Designing a minibinder against ribosomal protein uS9: what each mutation did

The target is small ribosomal subunit protein uS9 from Mycoplasma genitalium, possibly just one domain of it. It is a strongly basic protein, as expected of something that lives against ribosomal RNA. The binder is a 68-residue minibinder, and the starting design used two of its helices to hold the target. Mutations were tried round by round, each on the best design so far. All structures and all shifts in binding described here were computed, and none has been checked by experiment.

Target sequence: MDKKSFYGLGRRKSSTAKVYLYQSKDKGKITINHRNPSDYFPNKLVIQDMEQPLELTKLKDNFDINVVVKGGGFTGQAGAIRLGIVRALIKFNPDLKKLLKTKKLTTRDKRAKERKKFGLYGARRAPQFTKR

Starting binder sequence: GKKEKILIEYLNLLIEMYTEMIKDAMVIIKDFLEDPEMSLRTAMNNIKESLEDVYDDYKDDLEEKANQ

The site on the target is a mix of strands, helices and loops. Its strands offer Tyr7, Leu9, Arg11, Thr16, Lys18, Tyr20 and Lys70; its helices offer Arg87, Lys91, Lys97, Lys101, Lys110 and Lys113; its loops add Ser5, Thr106, Thr107 and Arg108. So there is a small greasy and aromatic patch with a great deal of positive charge around it. In the starting design, the binder's helix 1 ran along the strands, with Val27 and Ile28 against Leu9 and acids such as Glu20, Asp24 and Asp31 paired with Arg11 and Lys18. Helix 2 carried Asn46 beside Tyr7, then a run of acids (Glu49, Asp53, Asp56, Asp57, Asp61) facing the target's lysines and arginines.

Round 1 changed Asp53 to Val on helix 2. The binder with this mutation should bind the target less avidly than the best design so far, by prediction, so it was dropped. Asp53 had been lying against the target's Arg87 and forming a salt bridge with it. With Val there, the model gave no pose worth trusting. The likely reason is that Val cannot pair with a positive charge.

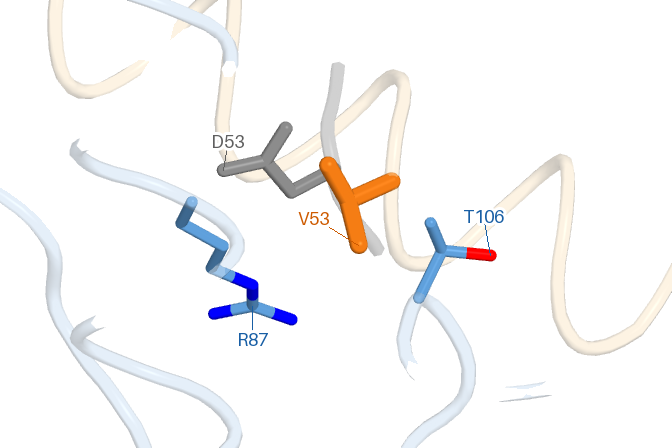
Close-up of Asp53 to Val, with the old side chain in gray, the new one in orange and the target's Arg87 and Thr106 in blue. Here and below, any dashes link polar atoms that lie close in one sampled model; the text goes by what most predictions agree on, which may be fewer bonds.

Round 2 combined Ser50 to Val with Tyr58 to Ile, both on helix 2. Predicted binding verdict for the pair: steady, so the best design stayed as it was. Ser50 had only grazed the target's Leu9, while Val50 sat firmly against it. Residue 58 touched Arg108 lightly before and after. A hydrogen bond from Glu20's backbone to Arg11 disappeared, which may have offset the extra greasy contact, though the two mutations can't be separated here.

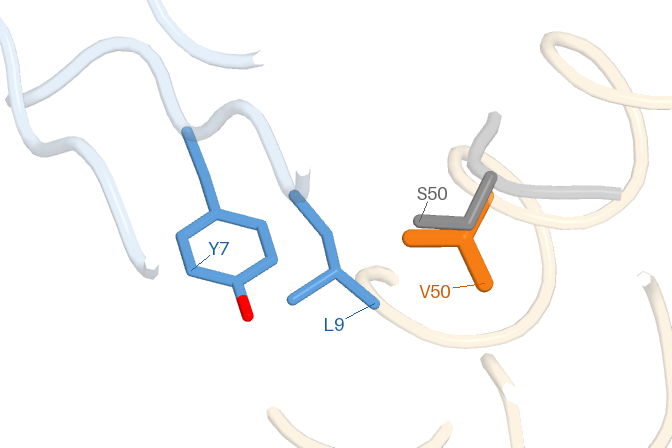
Close-up of Ser50 to Val, with the target's Tyr7 and Leu9.

Round 3 changed Asn46 to Tyr, near the start of helix 2. Binding-wise, the variant was predicted to be improved, and it became the best design so far. Asn46 had rested on the target's Tyr7 alone; Tyr46 reached both Tyr7 and Tyr20. A large aromatic side chain probably suits this aromatic patch better than a small polar one. Asp57 lost its packing against Arg108 along the way, evidently without cancelling the gain.

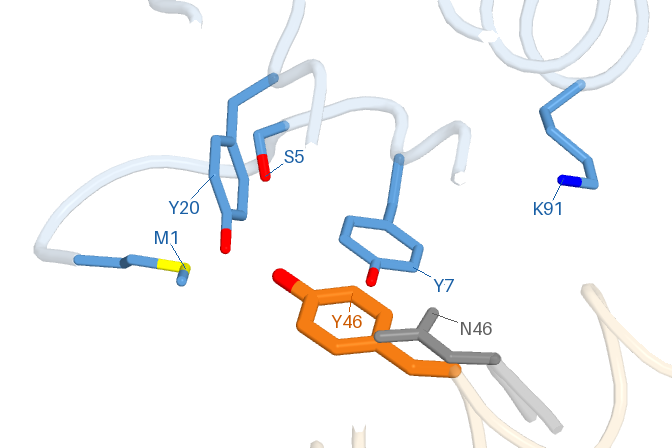
Close-up of Asn46 to Tyr, with the target's Met1, Ser5, Tyr7, Tyr20 and Lys91.

Round 4 took the same position from Tyr46 to Val. Relative to the best design so far, this seemed to disfavor complex formation strongly, according to the prediction, and Tyr46 stayed. The model no longer settled on a reliable pose, so there are no new contacts to compare. Val is greasy too, but it is smaller and has no ring, so it probably can't cover Tyr7 and Tyr20 as Tyr46 did.

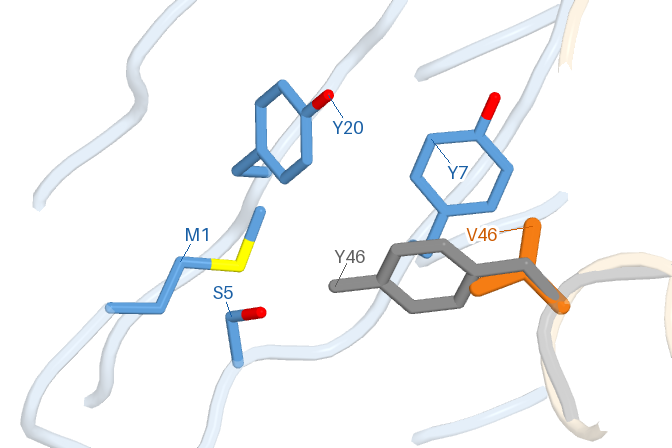
Close-up of Tyr46 to Val, the variant laid onto the earlier design's pose, with the target's Met1, Ser5, Tyr7 and Tyr20.

Round 5 changed Asp56 to Lys on helix 2. Predicted affinity: a decline from the best design so far, and the mutation was discarded. Asp56 had formed a salt bridge with the target's Lys97. Lys56 would put two positive charges in the same place, which plausibly explains why no dependable pose came back.

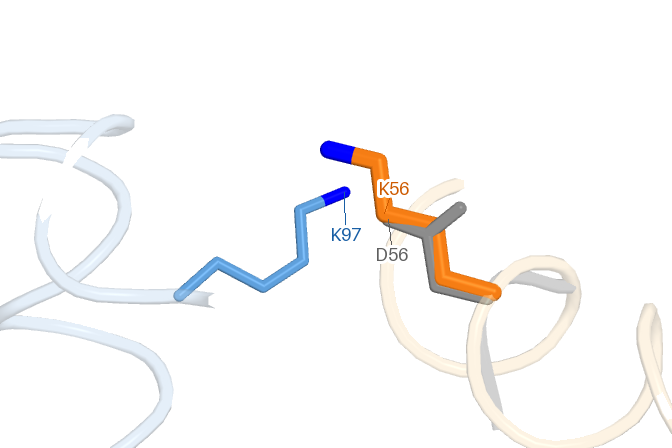
Close-up of Asp56 to Lys, the variant laid onto the earlier design's pose, with the target's Lys97.

Round 6 changed Asp24 to Ser in the middle of helix 1. In the predictions, the binder bearing it outperformed the best design so far by a wide margin and replaced it. That is surprising on paper: Asp24 had packed on the target's Leu9 and paired with Arg11 and Arg87, whereas Ser24 only brushed Leu9 and Arg11. Elsewhere, Val27 picked up Lys18, Asp57 packed on Arg108 again, and Asp61 gained a salt bridge with Arg108. Perhaps a small uncharged residue is simply easier to accommodate beside Leu9, but the contacts don't settle why the gain was so large.

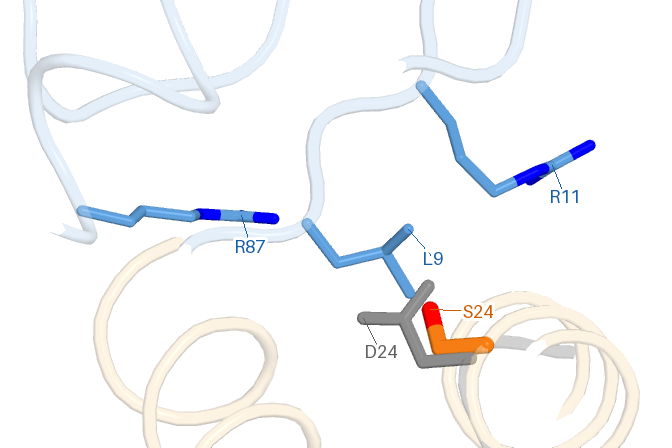
Close-up of Asp24 to Ser, with the target's Leu9, Arg11 and Arg87.

Round 7 changed Lys23 to Glu on helix 1. This binder should bind the target as avidly as the best design so far, by prediction, so nothing was carried forward. Lys23 had lain against the target's Arg11 despite their matching charges. Glu23 lay there too, without the clash of charge, yet no gain was predicted. Possibly Glu20 already met most of Arg11's need for an acid.

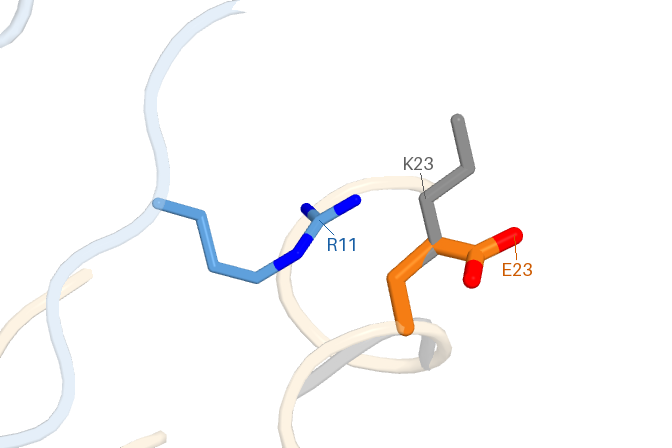
Close-up of Lys23 to Glu, the old binder laid onto the new pose, with the target's Arg11.

Round 8 paired Glu20 to Ala on helix 1 with Asp60 to Asn on helix 2. Predicted binding verdict for the double mutant: much worsened, and both were dropped. Glu20 had packed on Arg11 and formed a salt bridge with it, and Asp60 had done the same kind of pairing with Lys101. Both replacements remove a negative charge facing a positive one, and the pose was no longer reliable. This round alone can't say which loss mattered.

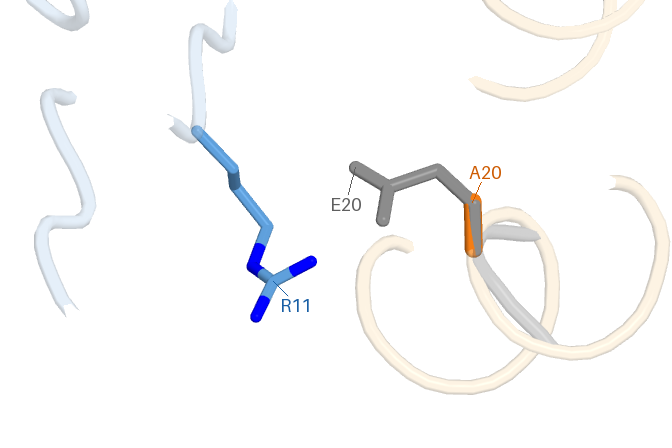
Close-up of Glu20 to Ala, the variant laid onto the earlier design's pose, with the target's Arg11.

Round 9 changed Glu37 to Ser in the loop between the helices. Binding-wise, the variant was predicted to be unchanged, and the best design stood. Neither side chain held any lasting contact with the target, which fits the flat result.

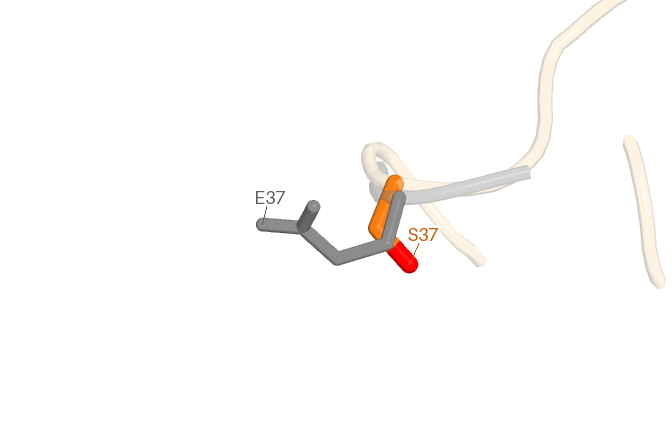
Close-up of Glu37 to Ser, with no target residue close enough to be drawn.

Round 10 changed Lys59 to Ala on helix 2. Relative to the best design so far, it seemed to leave complex formation unaffected, again as a prediction, and it was not kept. Lys59 had sat near the target's Lys97, like charge beside like charge; Ala59 made no steady contact. Removing that mismatch bought nothing visible, perhaps because Asp56 already paired with Lys97.

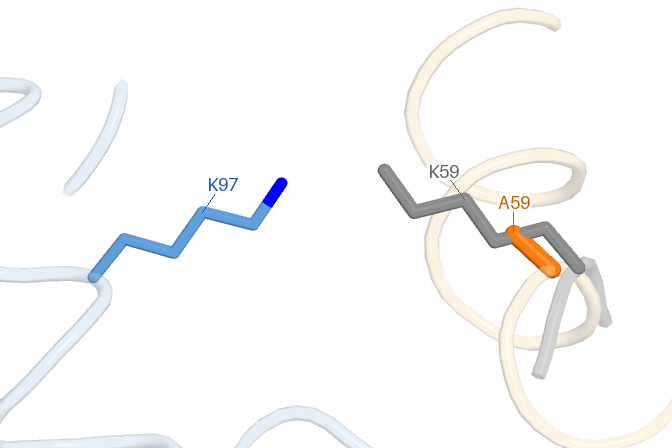
Close-up of Lys59 to Ala, with the target's Lys97.

Round 11 tried Glu20 to Ala by itself. Predicted affinity: a large decline from the best design so far, so Glu20 stayed. The salt bridge and packing on the target's Arg11 had no replacement, and the pose again could not be trusted. Ala is too short and has no charge to offer Arg11. This single mutation was enough for a large predicted loss, so the share of Asp60 to Asn in round 8 remains unknown.

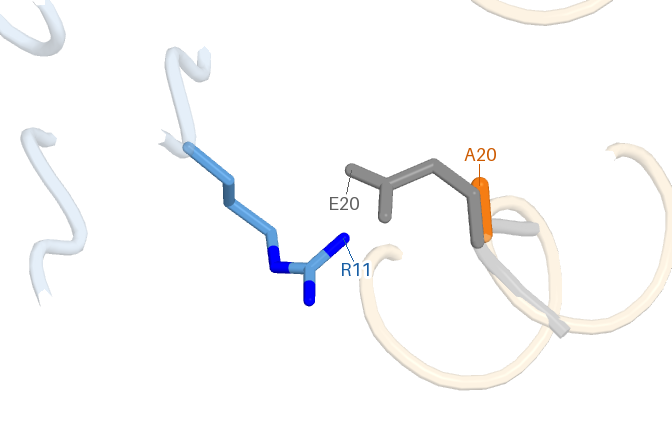
Close-up of Glu20 to Ala as a single mutation, with the target's Arg11.

Round 12 changed Asp31 to Lys, further along helix 1. The binder bearing it underperformed the best design so far by a large predicted margin and was rejected. Asp31 had packed on the target's Lys18 and formed a salt bridge with it. Lys31 would turn that attraction into repulsion, the probable reason the model lost a dependable pose.

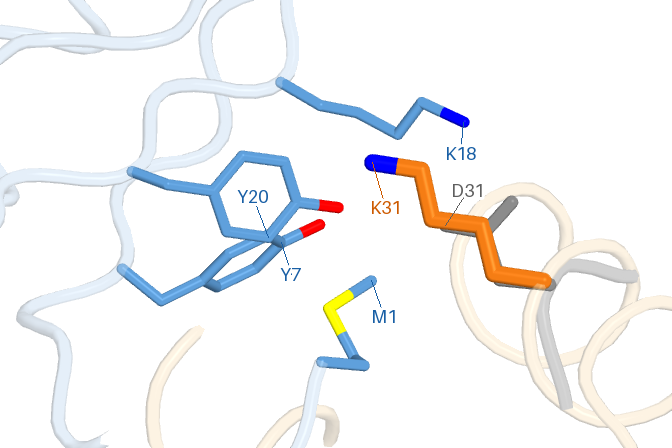
Close-up of Asp31 to Lys, the variant laid onto the earlier design's pose, with the target's Met1, Tyr7, Lys18 and Tyr20.

Round 13 combined Ser50 to Ala with Asp60 to Glu on helix 2. By prediction, this binder should bind the target less avidly than the best design so far, and neither mutation was kept. Ser50 had lightly touched Tyr7 and Leu9; Ala50 touched only Leu9. Glu60 kept the salt bridge with Lys101 that Asp60 had made. The contacts show little to account for the drop, and the pair can't be untangled.

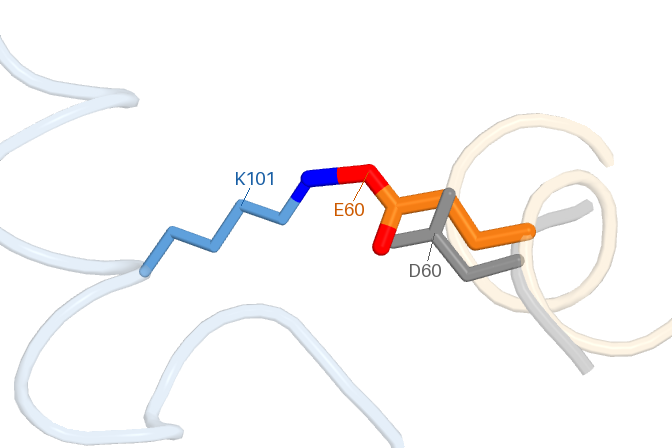
Close-up of Asp60 to Glu, with the target's Lys101.

Round 14 changed Met38 to Asn in the loop between the helices. Predicted binding verdict: much worsened, so Met38 stayed. It had no steady contact with the target, so the interface doesn't explain this. One guess is that the greasy Met helps the binder hold its own shape; all the model shows is that the pose became unreliable with Asn.

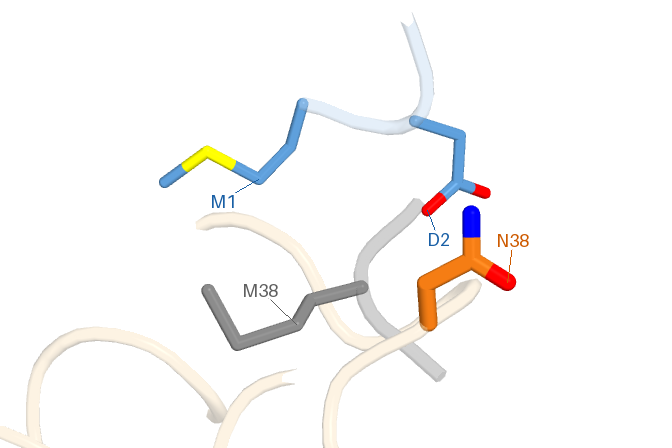
Close-up of Met38 to Asn, the variant laid onto the earlier design's pose, with the target's Met1 and Asp2.

Round 15 returned to helix 1 with Glu20 to Leu. Binding-wise, the variant was predicted to be badly impaired, and it was dropped. Leu has more bulk than Ala, but like Ala it can't form the salt bridge with the target's Arg11, and no trustworthy pose resulted. Charge, rather than size alone, looks like what matters here.

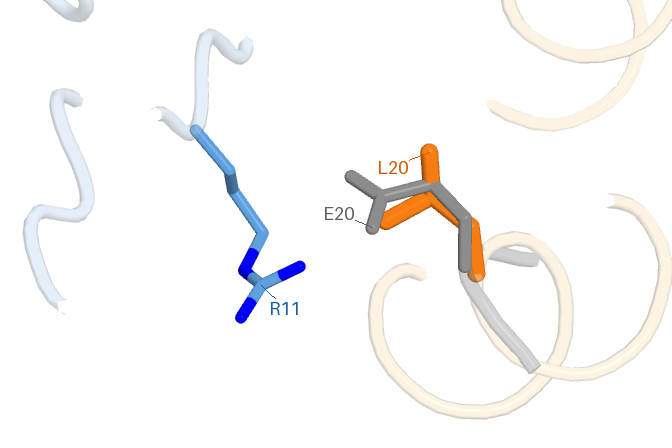
Close-up of Glu20 to Leu, the variant laid onto the earlier design's pose, with the target's Arg11.

Round 16 combined Ser50 to Thr with Asp57 to Ser on helix 2. Relative to the best design so far, the pair seemed to favor complex formation, in the model's estimate, and became the new best. Thr50 packed on Leu9, where Ser50 had only skimmed Tyr7 and Leu9. Asp57 gave up salt bridges with Arg87 and Arg108, packing on Thr107 and Arg108, and a hydrogen bond to Arg108's backbone; Ser57 instead hydrogen-bonded to Arg87 and to the backbone of Thr106. Thr's extra methyl group may help against Leu9, but neither mutation was tested alone.

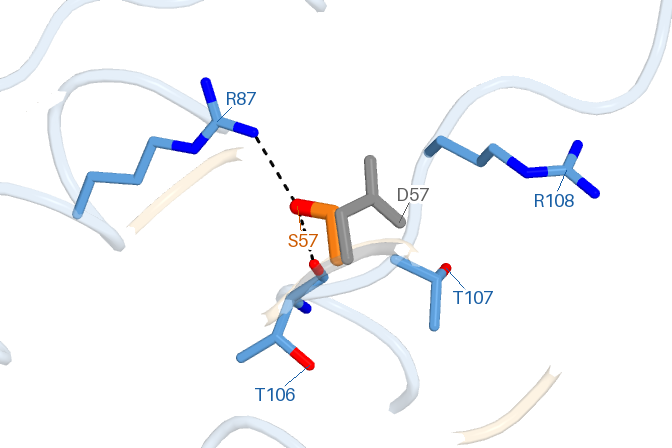
Close-up of Asp57 to Ser, with the target's Arg87, Thr106, Thr107 and Arg108.

Round 17 changed Lys23 to Ile on helix 1. Predicted affinity: no departure from the best design so far, so Lys23 remained. Ile23 still packed on the target's Arg11, as Lys23 had. Since Glu was also neutral here, the position seems to tolerate quite different side chains.

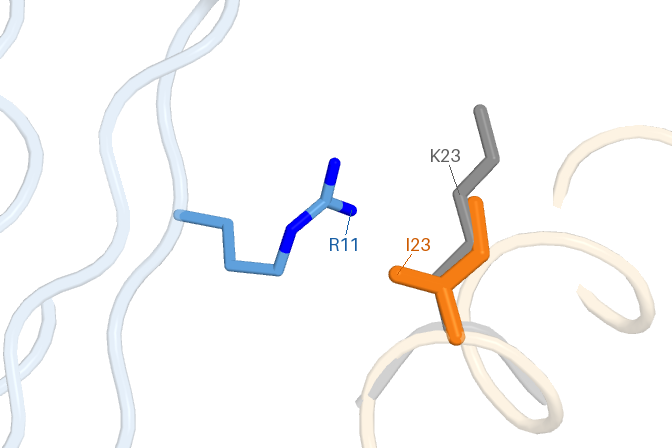
Close-up of Lys23 to Ile, with the target's Arg11.

Round 18 changed Tyr58 to Leu on helix 2. The binder bearing it underperformed the best design so far in the predictions, and it was not kept. Tyr58 had by now packed on the target's Arg108; Leu58 made no steady contact, the pose shifted, and Asp61 lost its salt bridge with Arg108. A flat aromatic ring probably suits Arg108 better than Leu does. Ile at this position looked neutral in round 2, but it came with Ser50 to Val, and Tyr58 was hardly touching Arg108 then.

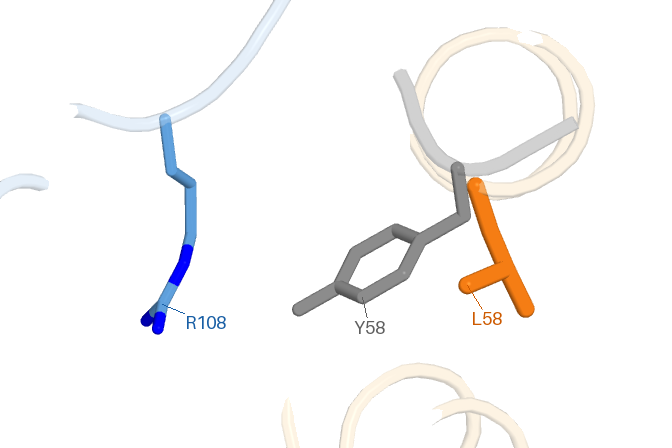
Close-up of Tyr58 to Leu, with the target's Arg108.

The overall best is therefore the design from round 16, carrying Asp24 to Ser, Asn46 to Tyr, Ser50 to Thr and Asp57 to Ser. It is predicted to bind far better than the start, with a confident modelled interface.

Final binder sequence: GKKEKILIEYLNLLIEMYTEMIKSAMVIIKDFLEDPEMSLRTAMNYIKETLEDVYDSYKDDLEEKANQ

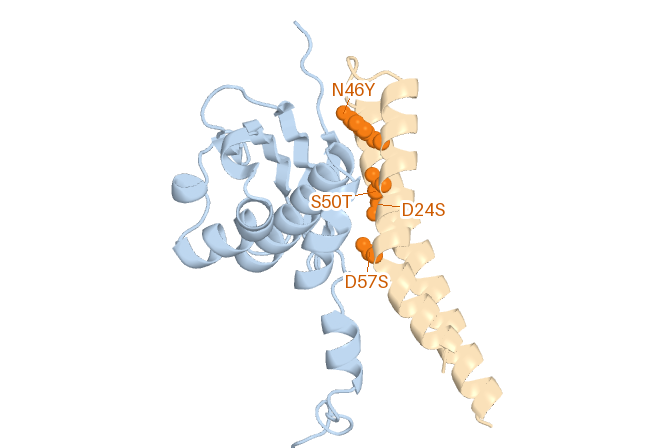
The whole final complex, target in pale blue and binder in pale orange, with the side chains that differ from the start as orange spheres.

So what does this target want from a binder? The predictions favor acids placed against particular basic residues: Glu20 on Arg11, Asp31 on Lys18, Asp53 near Arg87 and Lys91, and Asp56 on Lys97. Every replacement tried at those four positions was predicted to be worse, whether it removed the charge or reversed it. Asp60 and Asp61 also pair with basic residues, but Asp60 was only changed alongside something else and Asp61 was never changed.

More acid isn't automatically better, though. Ser was strongly favored over Asp at position 24, and Ser at 57 came in with a winning pair. Near Leu9, the predictions favor something small and uncharged at 24 and perhaps a side chain with a little grease at 50, where Thr did well in company, Val was neutral in company and Ala was part of a losing pair.

Position 46 wants a large aromatic to cover Tyr7 and Tyr20; Asn was weaker and Val much weaker. Tyr58 is worth keeping once it packs on Arg108. Positions 23, 37 and 59 look like places to make changes for other reasons, at least for the substitutions tried. The things to avoid are a positive charge at 31 or 56, an uncharged residue at 20, and the assumption that a residue without target contacts is free to change, since Met38 to Asn was predicted to be very costly.